The target is an anti-anti-sigma factor from Asanoa ferruginea.

Target sequence: MAYAAGGNGRISISGDLGASSHLSIAVHRGPSTARVVAIGEVDTNSAEQLGAAVSGVLGGPPTALTIDVAGVTFLDTAGIFVLVRAHIFATDQGSTATVVNCQPPVRRVLEIAGIFLLLTDQ

Starting nanobody, numbered sequentially along its chain: EVQLQASGGGLVQPGGSLRLSCAASGIIVKFEFMSWYRQAPGKQREVVATINDALIASYQDSVEGRFTISRDMAKNTVYLQMNSLKPEDTAVYFCNAIDLLHSEREYWGQGTQVTVSS

Predicted starting complex, target first:
């Protein structure tokens, strides 16, 4: 088990062998909730790492997933589509996936893409 | 059922141009995104260009300035104008559409081959 869930907001940074040096991800899991915390840049080189973490959380019982992007400083098209596909996958699994804590650069990207409200404020 | 039909591929010399098109048919909804992807032999499928329903486009760095994505909202059709083609643009090109509001699904078309060689 590479990840441990903490109820008090601790971030467990346990790299896997494929972890990108410019994106760190921590997963916190409760009984019916989970939080995926991303820190760094989400782009073509790192987006798969985030997608794998989301898929790992959403593969089981229905879960209310929060994707915390407070630490995300850059989001390109690859990053947009990871978040879009997380929403689609969560819905398919009977779960939810909500993006929270968008800083201004990320918020602006999601607003220009036309999906900010669809991915946030669940 | 939504179906995407891509066309316009072919063989072209370096420096040439092609225009790809992809029409959506079936029970049509407004797609938030329509995109072109490509896959070269032995490589992973990659996004080349995307355009949203406000007609804002984004491009992969290697094609920016050479390729132009456009969209006809009335026909539910997306186009890719490819200019100044290079051998590294050789790939199967796929169109993609995402409907987030209604079906909450992603749709893929059949590929069309683009070959750039002397």
């Amino acid at each position: 088990m590479a990840y441990a869930a903490g109820g008090n907001g601790r971030i467990s940074i346990s790299g896997d062998l494929g972890a990108s040096s410019h994106l760190s991800i921590a997963v916190h899991r409760g009984p019916s909730t989970a939080r995926v915390v991303a820190i760094g840049e989400v782009d073509t080189n790192s987006a798969e790492q985030l997608g794998a973490a989301v898929s790992g959380v959403l593969g089981g019982p229905p879960t209310a997933l929060t994707i915390d992007v407070a630490g995300v400083t850059f989001l390109d098209t690859a990053g947009i589509f990871v978040l879009v596909r997380a929403h689609i996958f969560a819905t398919d699994q009977g779960s939810t996936a909500t993006v929270v804590n968008c800083q201004p650069p990320v918020r602006r990207v999601l607003e220009i893409a036309g999906i900010f409200l669809l991915l946030t404020d669940q | 059922e939504v179906q995407l039909q891509a066309s316009g591929g072919g063989l072209v010399q370096p420096g040439g141009s092609l225009r790809l098109s992809c029409a959506a048919s079936g029970i049509i909804v407004k797609f938030e995104f329509m995109s072109w992807y490509r896959q070269a032999p032995g490589k992973q499928r990659e996004v080349v260009a995307t355009i949203n329903d406000a007609l804002i486009a984004s491009y992969q760095d290697s094609v920016e300035g050479r390729f132009t994505i456009s969209r006809d909202m009335a026909k539910n059709t997306v186009y890719l104008q490819m200019n100044s083609l290079k051998p590294e643009d050789t790939a199967v090109y796929f169109c993609n559409a995402i409907d987030l509001l209604h079906s909450e699904r992603e749709y893929w078309g059949q590929g069309t081959q683009v070959t750039v060689s002397s």

All structures here are computed, as is every judgment that a mutation helps, harms or preserves binding; nothing is measured.

The first candidate, F33L, makes predicted binding much weaker. In the starting design, which serves as the template, F33 of the binder's CDR1 rests against the target's F81, A113 and I115. With leucine there, the nanobody cannot be placed on the target with confidence. Leucine is also hydrophobic, so the likely loss is the broad, flat surface of the ring. The template keeps F33.

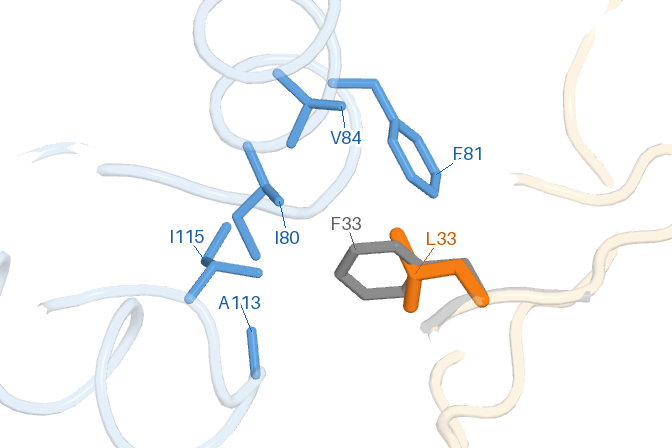
F33L overlaid on the template's pose near target F81, A113 and I115, with the old side chain gray, the new one orange and target residues blue. These views use one predicted model apiece and draw its polar contacts as dashes; only those that persist from model to model count as bonds in the text.

The N96S variant is set against the template, and its predicted binding is far inferior. N96, in CDR3, only grazes the target's R85, yet the serine version has no reliable pose. So slight a contact does not explain so large a loss. N96 stays.

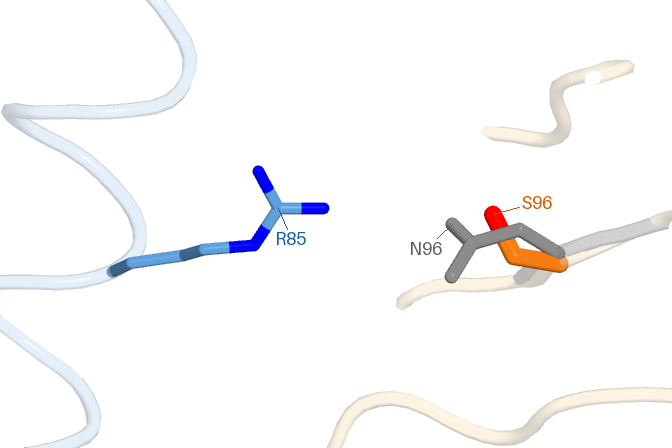
N96S overlaid on the template's pose, beside target R85.

Versus the template, the pair S58D and I98V is predicted to bind much worse. S58 in CDR2 hydrogen-bonds to the target's T77, while I98 in CDR3 lies against its F81 and V84. Aspartate puts a charge where a hydroxyl was, and valine removes a carbon from a hydrophobic contact. Either could account for the lack of a dependable pose, and neither is kept.

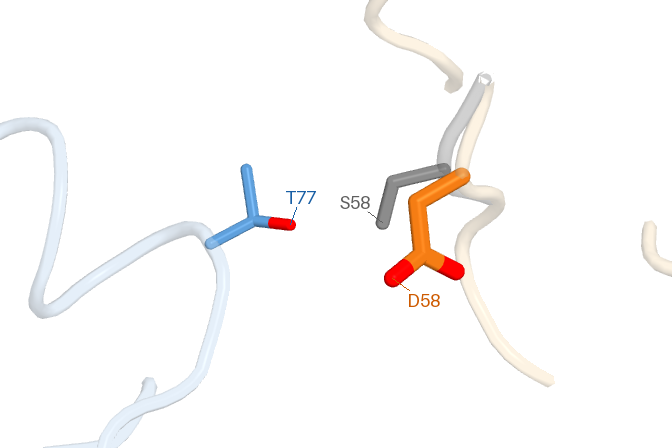
S58D overlaid on the template's pose, beside target T77.

Given N52Y, modelled binding drops sharply. N52 in CDR2 hydrogen-bonds to the backbone of the target's I112 and A113, and the tyrosine variant finds no convincing placement. Bonds to a backbone demand a particular reach and angle, which a long aromatic side chain probably cannot reproduce from the position of a compact amide. The template is unchanged.

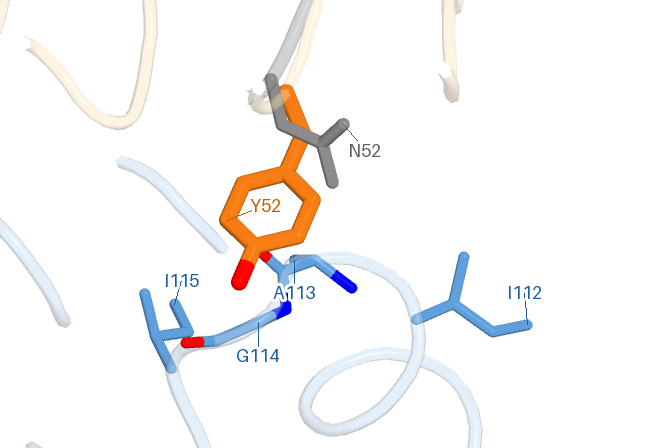
N52Y overlaid on the template's pose, near target I112, A113, G114 and I115.

I56M makes computed binding far weaker. I56 in CDR2 sits against the target's I112, whereas the methionine version leaves the complex uncertain. Both side chains are nonpolar, so that property alone is not enough here. One possibility is that the slender, flexible methionine offers a less definite surface to pack against. The mutation is discarded.

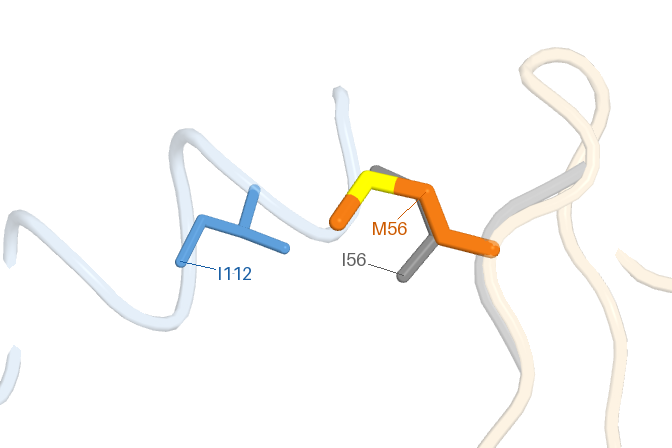
I56M superimposed on the template's pose, next to target I112.

Set against the template, the L101P variant has far inferior predicted binding. L101 in CDR3 makes a hydrophobic contact with the target's L118, and no trustworthy pose emerges with proline. Proline both shortens the side chain's reach and restricts the backbone, so the damage may come from the lost contact or from a reshaped loop. L101 remains.

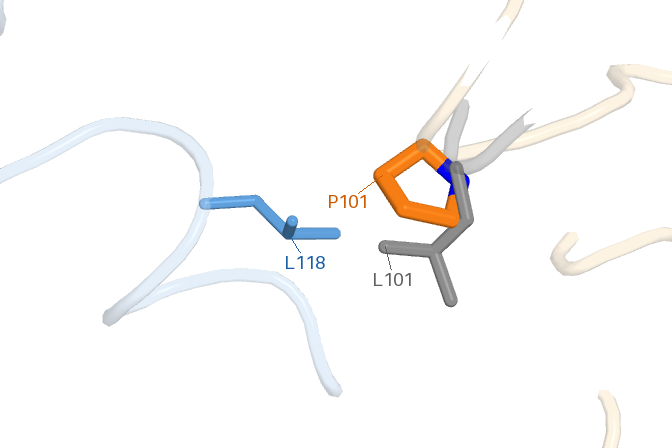
L101P superimposed on the template's pose, next to target L118.

Compared with the template, a candidate carrying F33Y and I56P is expected to bind much worse. Its position on the target is unresolved. Tyrosine adds a polar hydroxyl to the ring that meets the target's F81, A113 and I115, and proline replaces the side chain that meets I112. Both are plausible costs, but this pair cannot separate them. Both are dropped.

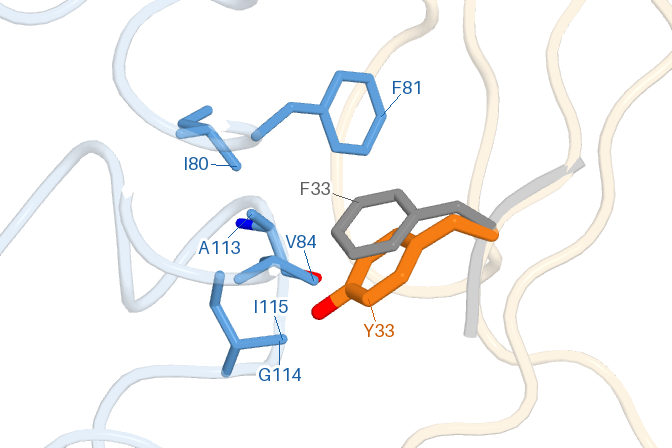
F33Y superimposed on the template's pose, among target residues including F81, A113 and I115.

With E104N, predicted binding rises greatly. E104 in CDR3 only leans on the target's T91. N104 keeps that contact, adds packing against the target's I88 and hydrogen-bonds to the I88 backbone. An amide can donate a hydrogen bond to a backbone carbonyl, which a charged carboxylate cannot, and this probably underlies the gain. Removing a negative charge near the target's D92 may also help. This candidate becomes the template.

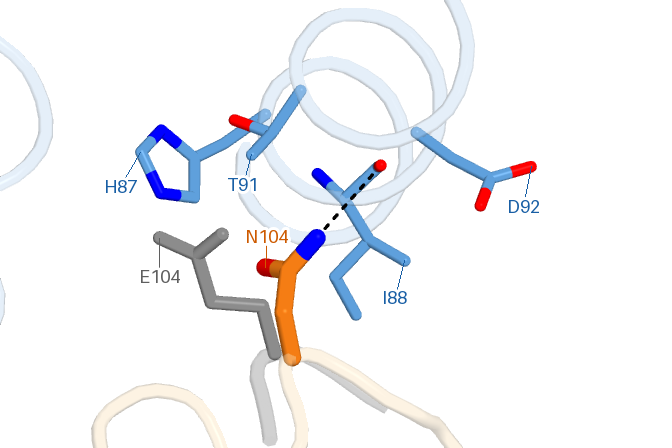
E104N with target H87, I88, T91 and D92.

Together, I56P and E106D make predicted binding weaker. P56 trades the packing against the target's I112 for a backbone hydrogen bond to T77, while D106 in CDR3 keeps the salt bridge that E106 makes with the target's R85. The whole nanobody shifts: its F33 leaves A113 and I115 and picks up T77, I80 and V84, and its V47 loses touch with T77. The shorter acid may pull the binder over, or the proline may reshape CDR2. In either case, a surviving salt bridge does not mean the rest of the interface has stayed put. Neither mutation is adopted.

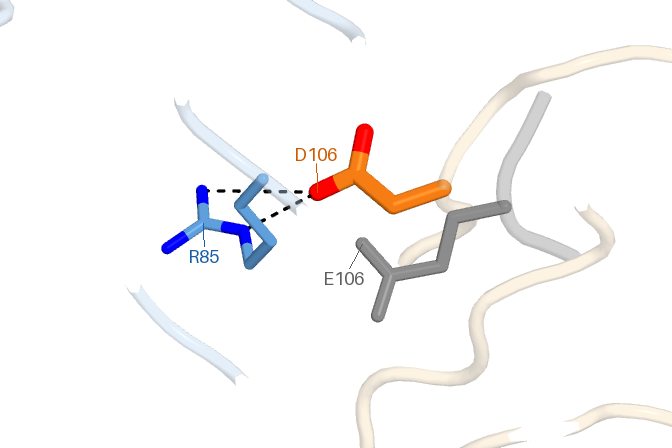
E106D with target R85.

The variant with N104V and E106S is compared with the template, and its computed binding is far inferior. Valine has no side-chain donor to replace the bond from N104 to the target's I88 backbone, and serine has no charge to replace the salt bridge from E106 to R85. No clear pose remains, and either loss could be responsible. The template retains N104 and E106.

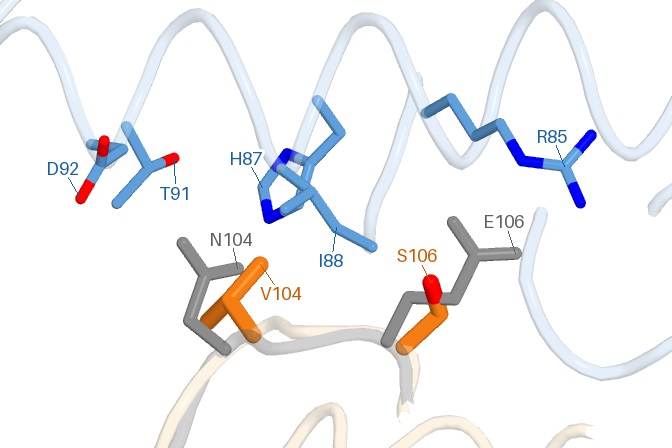
N104V and E106S overlaid on the template's pose, near target R85, I88 and T91.

Versus the template, F33W is predicted to bind much worse. The contacts of F33 with the target's F81, A113 and I115 give way to an uncertain complex. Tryptophan is aromatic but larger, and since the smaller leucine also fares badly, this site appears to select for the size and shape of phenylalanine. F33 stays.

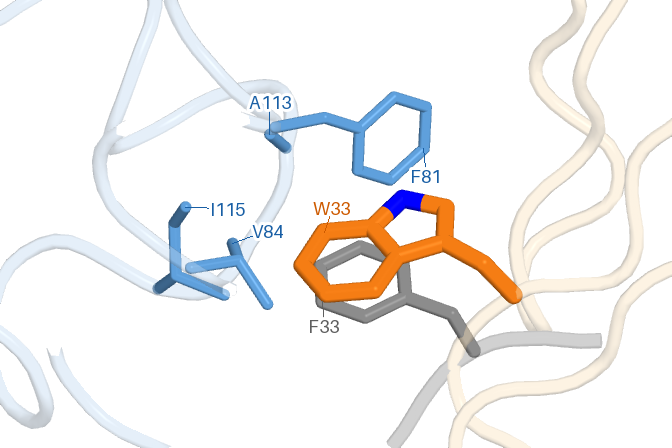
F33W with target F81, V84, A113 and I115.

Given F33Y and N104P, modelled binding falls steeply. The tyrosine hydroxyl again enters the nonpolar surroundings of F33, and proline removes the amide that bonds to the target's I88 while constraining CDR3. There is no reliable pose to show which matters more, and the candidate is set aside.

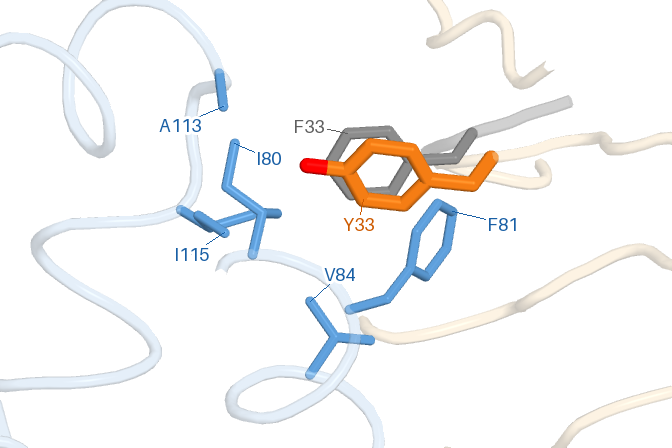
F33Y with target I80, F81, V84, A113 and I115.

R105K makes predicted binding essentially no different. R105 in CDR3 has no consistent contact with the target, and K105 merely brushes its I88. Exchanging one long, positive side chain for another at the edge of the interface presumably changes little that the target encounters. The template keeps R105.

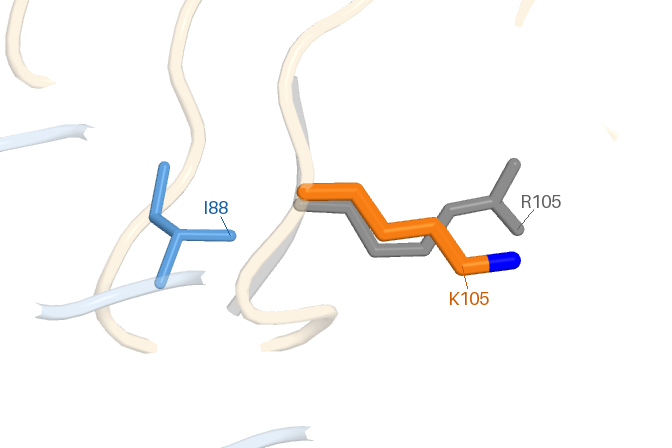
R105K with target I88.

Set against the template, the candidate with A57P and N104L has far inferior predicted binding. A57 in CDR2 makes no lasting target contact, though a proline there could disturb its neighbours I56 and S58, which do. Leucine is close to asparagine in shape but cannot make its side-chain hydrogen bond to the target's I88. The complex is poorly defined, the two effects cannot be separated, and neither mutation is kept.

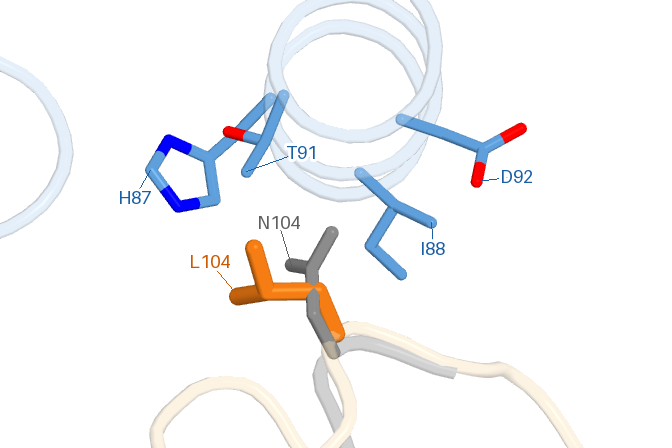
N104L overlaid on the template's pose, near target H87, I88, T91 and D92.

Relative to the template, I98Y is expected to bind much worse. I98 fits against F81 and V84 on a target helix, and the tyrosine version has no credible placement. A long, rigid ring with a polar tip probably crowds a space that suits a compact aliphatic side chain. I98 remains.

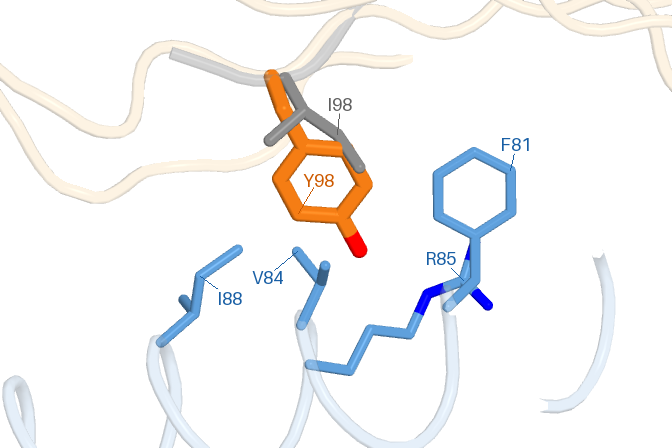
I98Y overlaid on the template's pose, near target F81, V84, R85 and I88.

With T50A and I56W, predicted binding rises. A50 in CDR2 still touches the target's F81, as T50 does. Where I56 reaches only the target's I112, W56 spreads across I80, I112 and A113, and the binder's framework residue V47 gains contacts with A78 and F81. The broad, rigid indole may cover this hydrophobic surface in a way methionine cannot, and the smaller alanine may let the framework settle closer. Neither mutation is tried alone, so the credit belongs to the pair. Both join N104 in the new template.

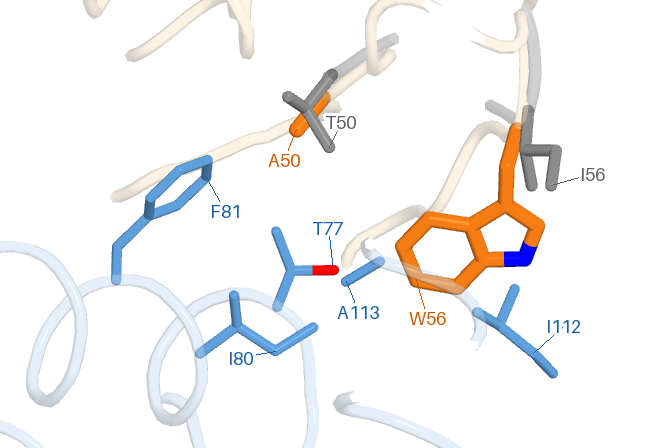
I56W and T50A with target T77, I80, F81, I112 and A113.

S58T with N96R makes computed binding far weaker. Threonine keeps a hydroxyl like the one S58 offers the target's T77, but adds a methyl group that may not fit. Arginine puts a large positive side chain where N96 lies close to the target's R85, which could cause repulsion or crowding. With no dependable pose, both explanations stay open. The template is unchanged.

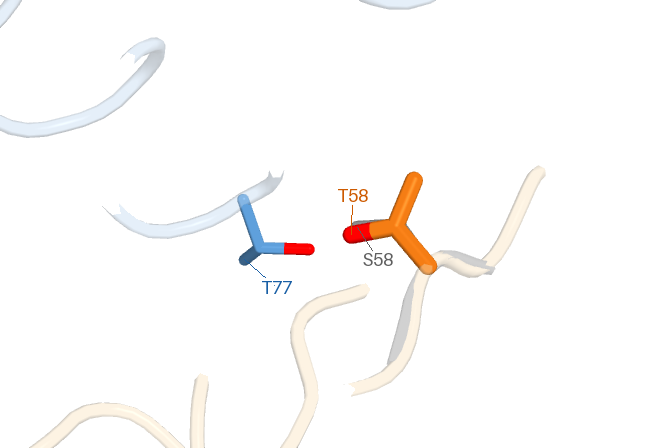
S58T superimposed on the template's pose, beside target T77.

The variant with N52S and E106S is set against the template, and its predicted binding is far inferior. Serine at 52 may be too short to bond to the backbone of the target's I112 and A113 as asparagine does. Serine at 106 gives up a glutamate that both lies along the target's R85 and pairs with its charge. The nanobody cannot be placed reliably, and both mutations are discarded without either being singled out.

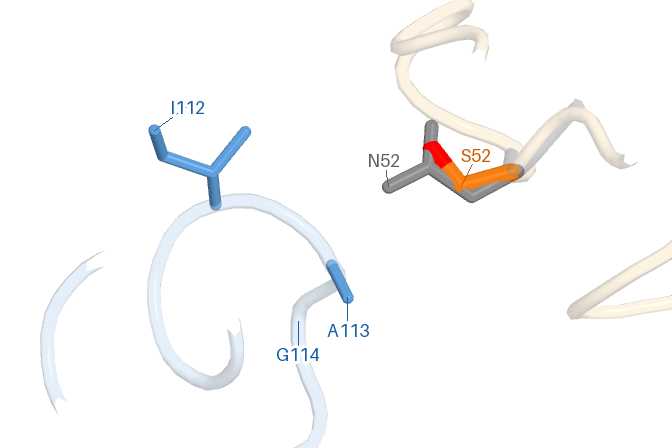
N52S superimposed on the template's pose, near target I112, A113 and G114.

Versus the template, F33Y with S35R is predicted to bind much worse. The binder's F33 and S35 both touch the target's F81, so this pair brings a hydroxyl and a bulky charged group to a nonpolar ring, and no convincing complex results. Every candidate containing F33Y fares badly, which casts suspicion on it, although it always comes with another mutation. The template stands.

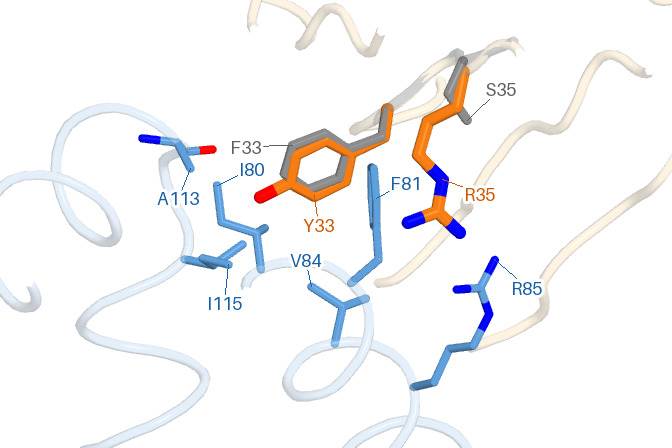
F33Y and S35R superimposed on the template's pose, among target residues including F81, R85, A113 and I115.

The best design overall carries T50A, I56W and E104N. Its interface is modelled with confidence, and it is predicted to bind far better than the starting nanobody.

Final sequence: EVQLQASGGGLVQPGGSLRLSCAASGIIVKFEFMSWYRQAPGKQREVVAAINDALWASYQDSVEGRFTISRDMAKNTVYLQMNSLKPEDTAVYFCNAIDLLHSNREYWGQGTQVTVSS

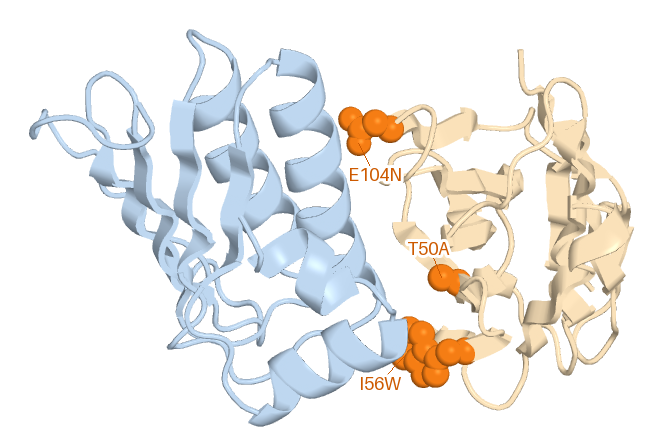
The whole final complex, with the target pale blue, the binder pale orange and the side chains from T50A, I56W and E104N as orange spheres.

For this target, the predictions favor a binder that closely covers the hydrophobic surface formed by F81, I80, V84, I112, A113 and I115. On the binder, that means phenylalanine at 33, isoleucine at 98, and tryptophan at 56 paired with alanine at 50, with S35 and V47 completing the surroundings of the target's F81. The binder's L100 extends the cover to I88 and L118, though it is never varied, and its neighbour at 101 does much better as leucine than as proline.

Around that centre, the predictions favor polar side chains of matching reach. Asparagine at 52 bonds to the target backbone at I112 and A113, and asparagine at 104, the one gain traced to a single mutation, does so at I88. Serine at 58 meets the target's T77 and glutamate at 106 pairs with its R85, although the evidence for these two comes only from double mutants. The binder's framework adds hydrogen bonds from Y37 to R85 and from Q44 to E48, whose importance is untested. Position 96 is best left as asparagine despite its light contact, while 105 accepts lysine as readily as arginine.

The predictions argue against a smaller or larger side chain at 33, tyrosine at 52 or 98, and methionine at 56. Less directly, they also disfavor prolines in the binding loops, arginine at 35 or 96, and giving up the amide at 104 or the charge at 106. Even conservative exchanges can be very costly in these models, and both improvements come from candidates that keep the mutated residues' existing contacts while adding new ones.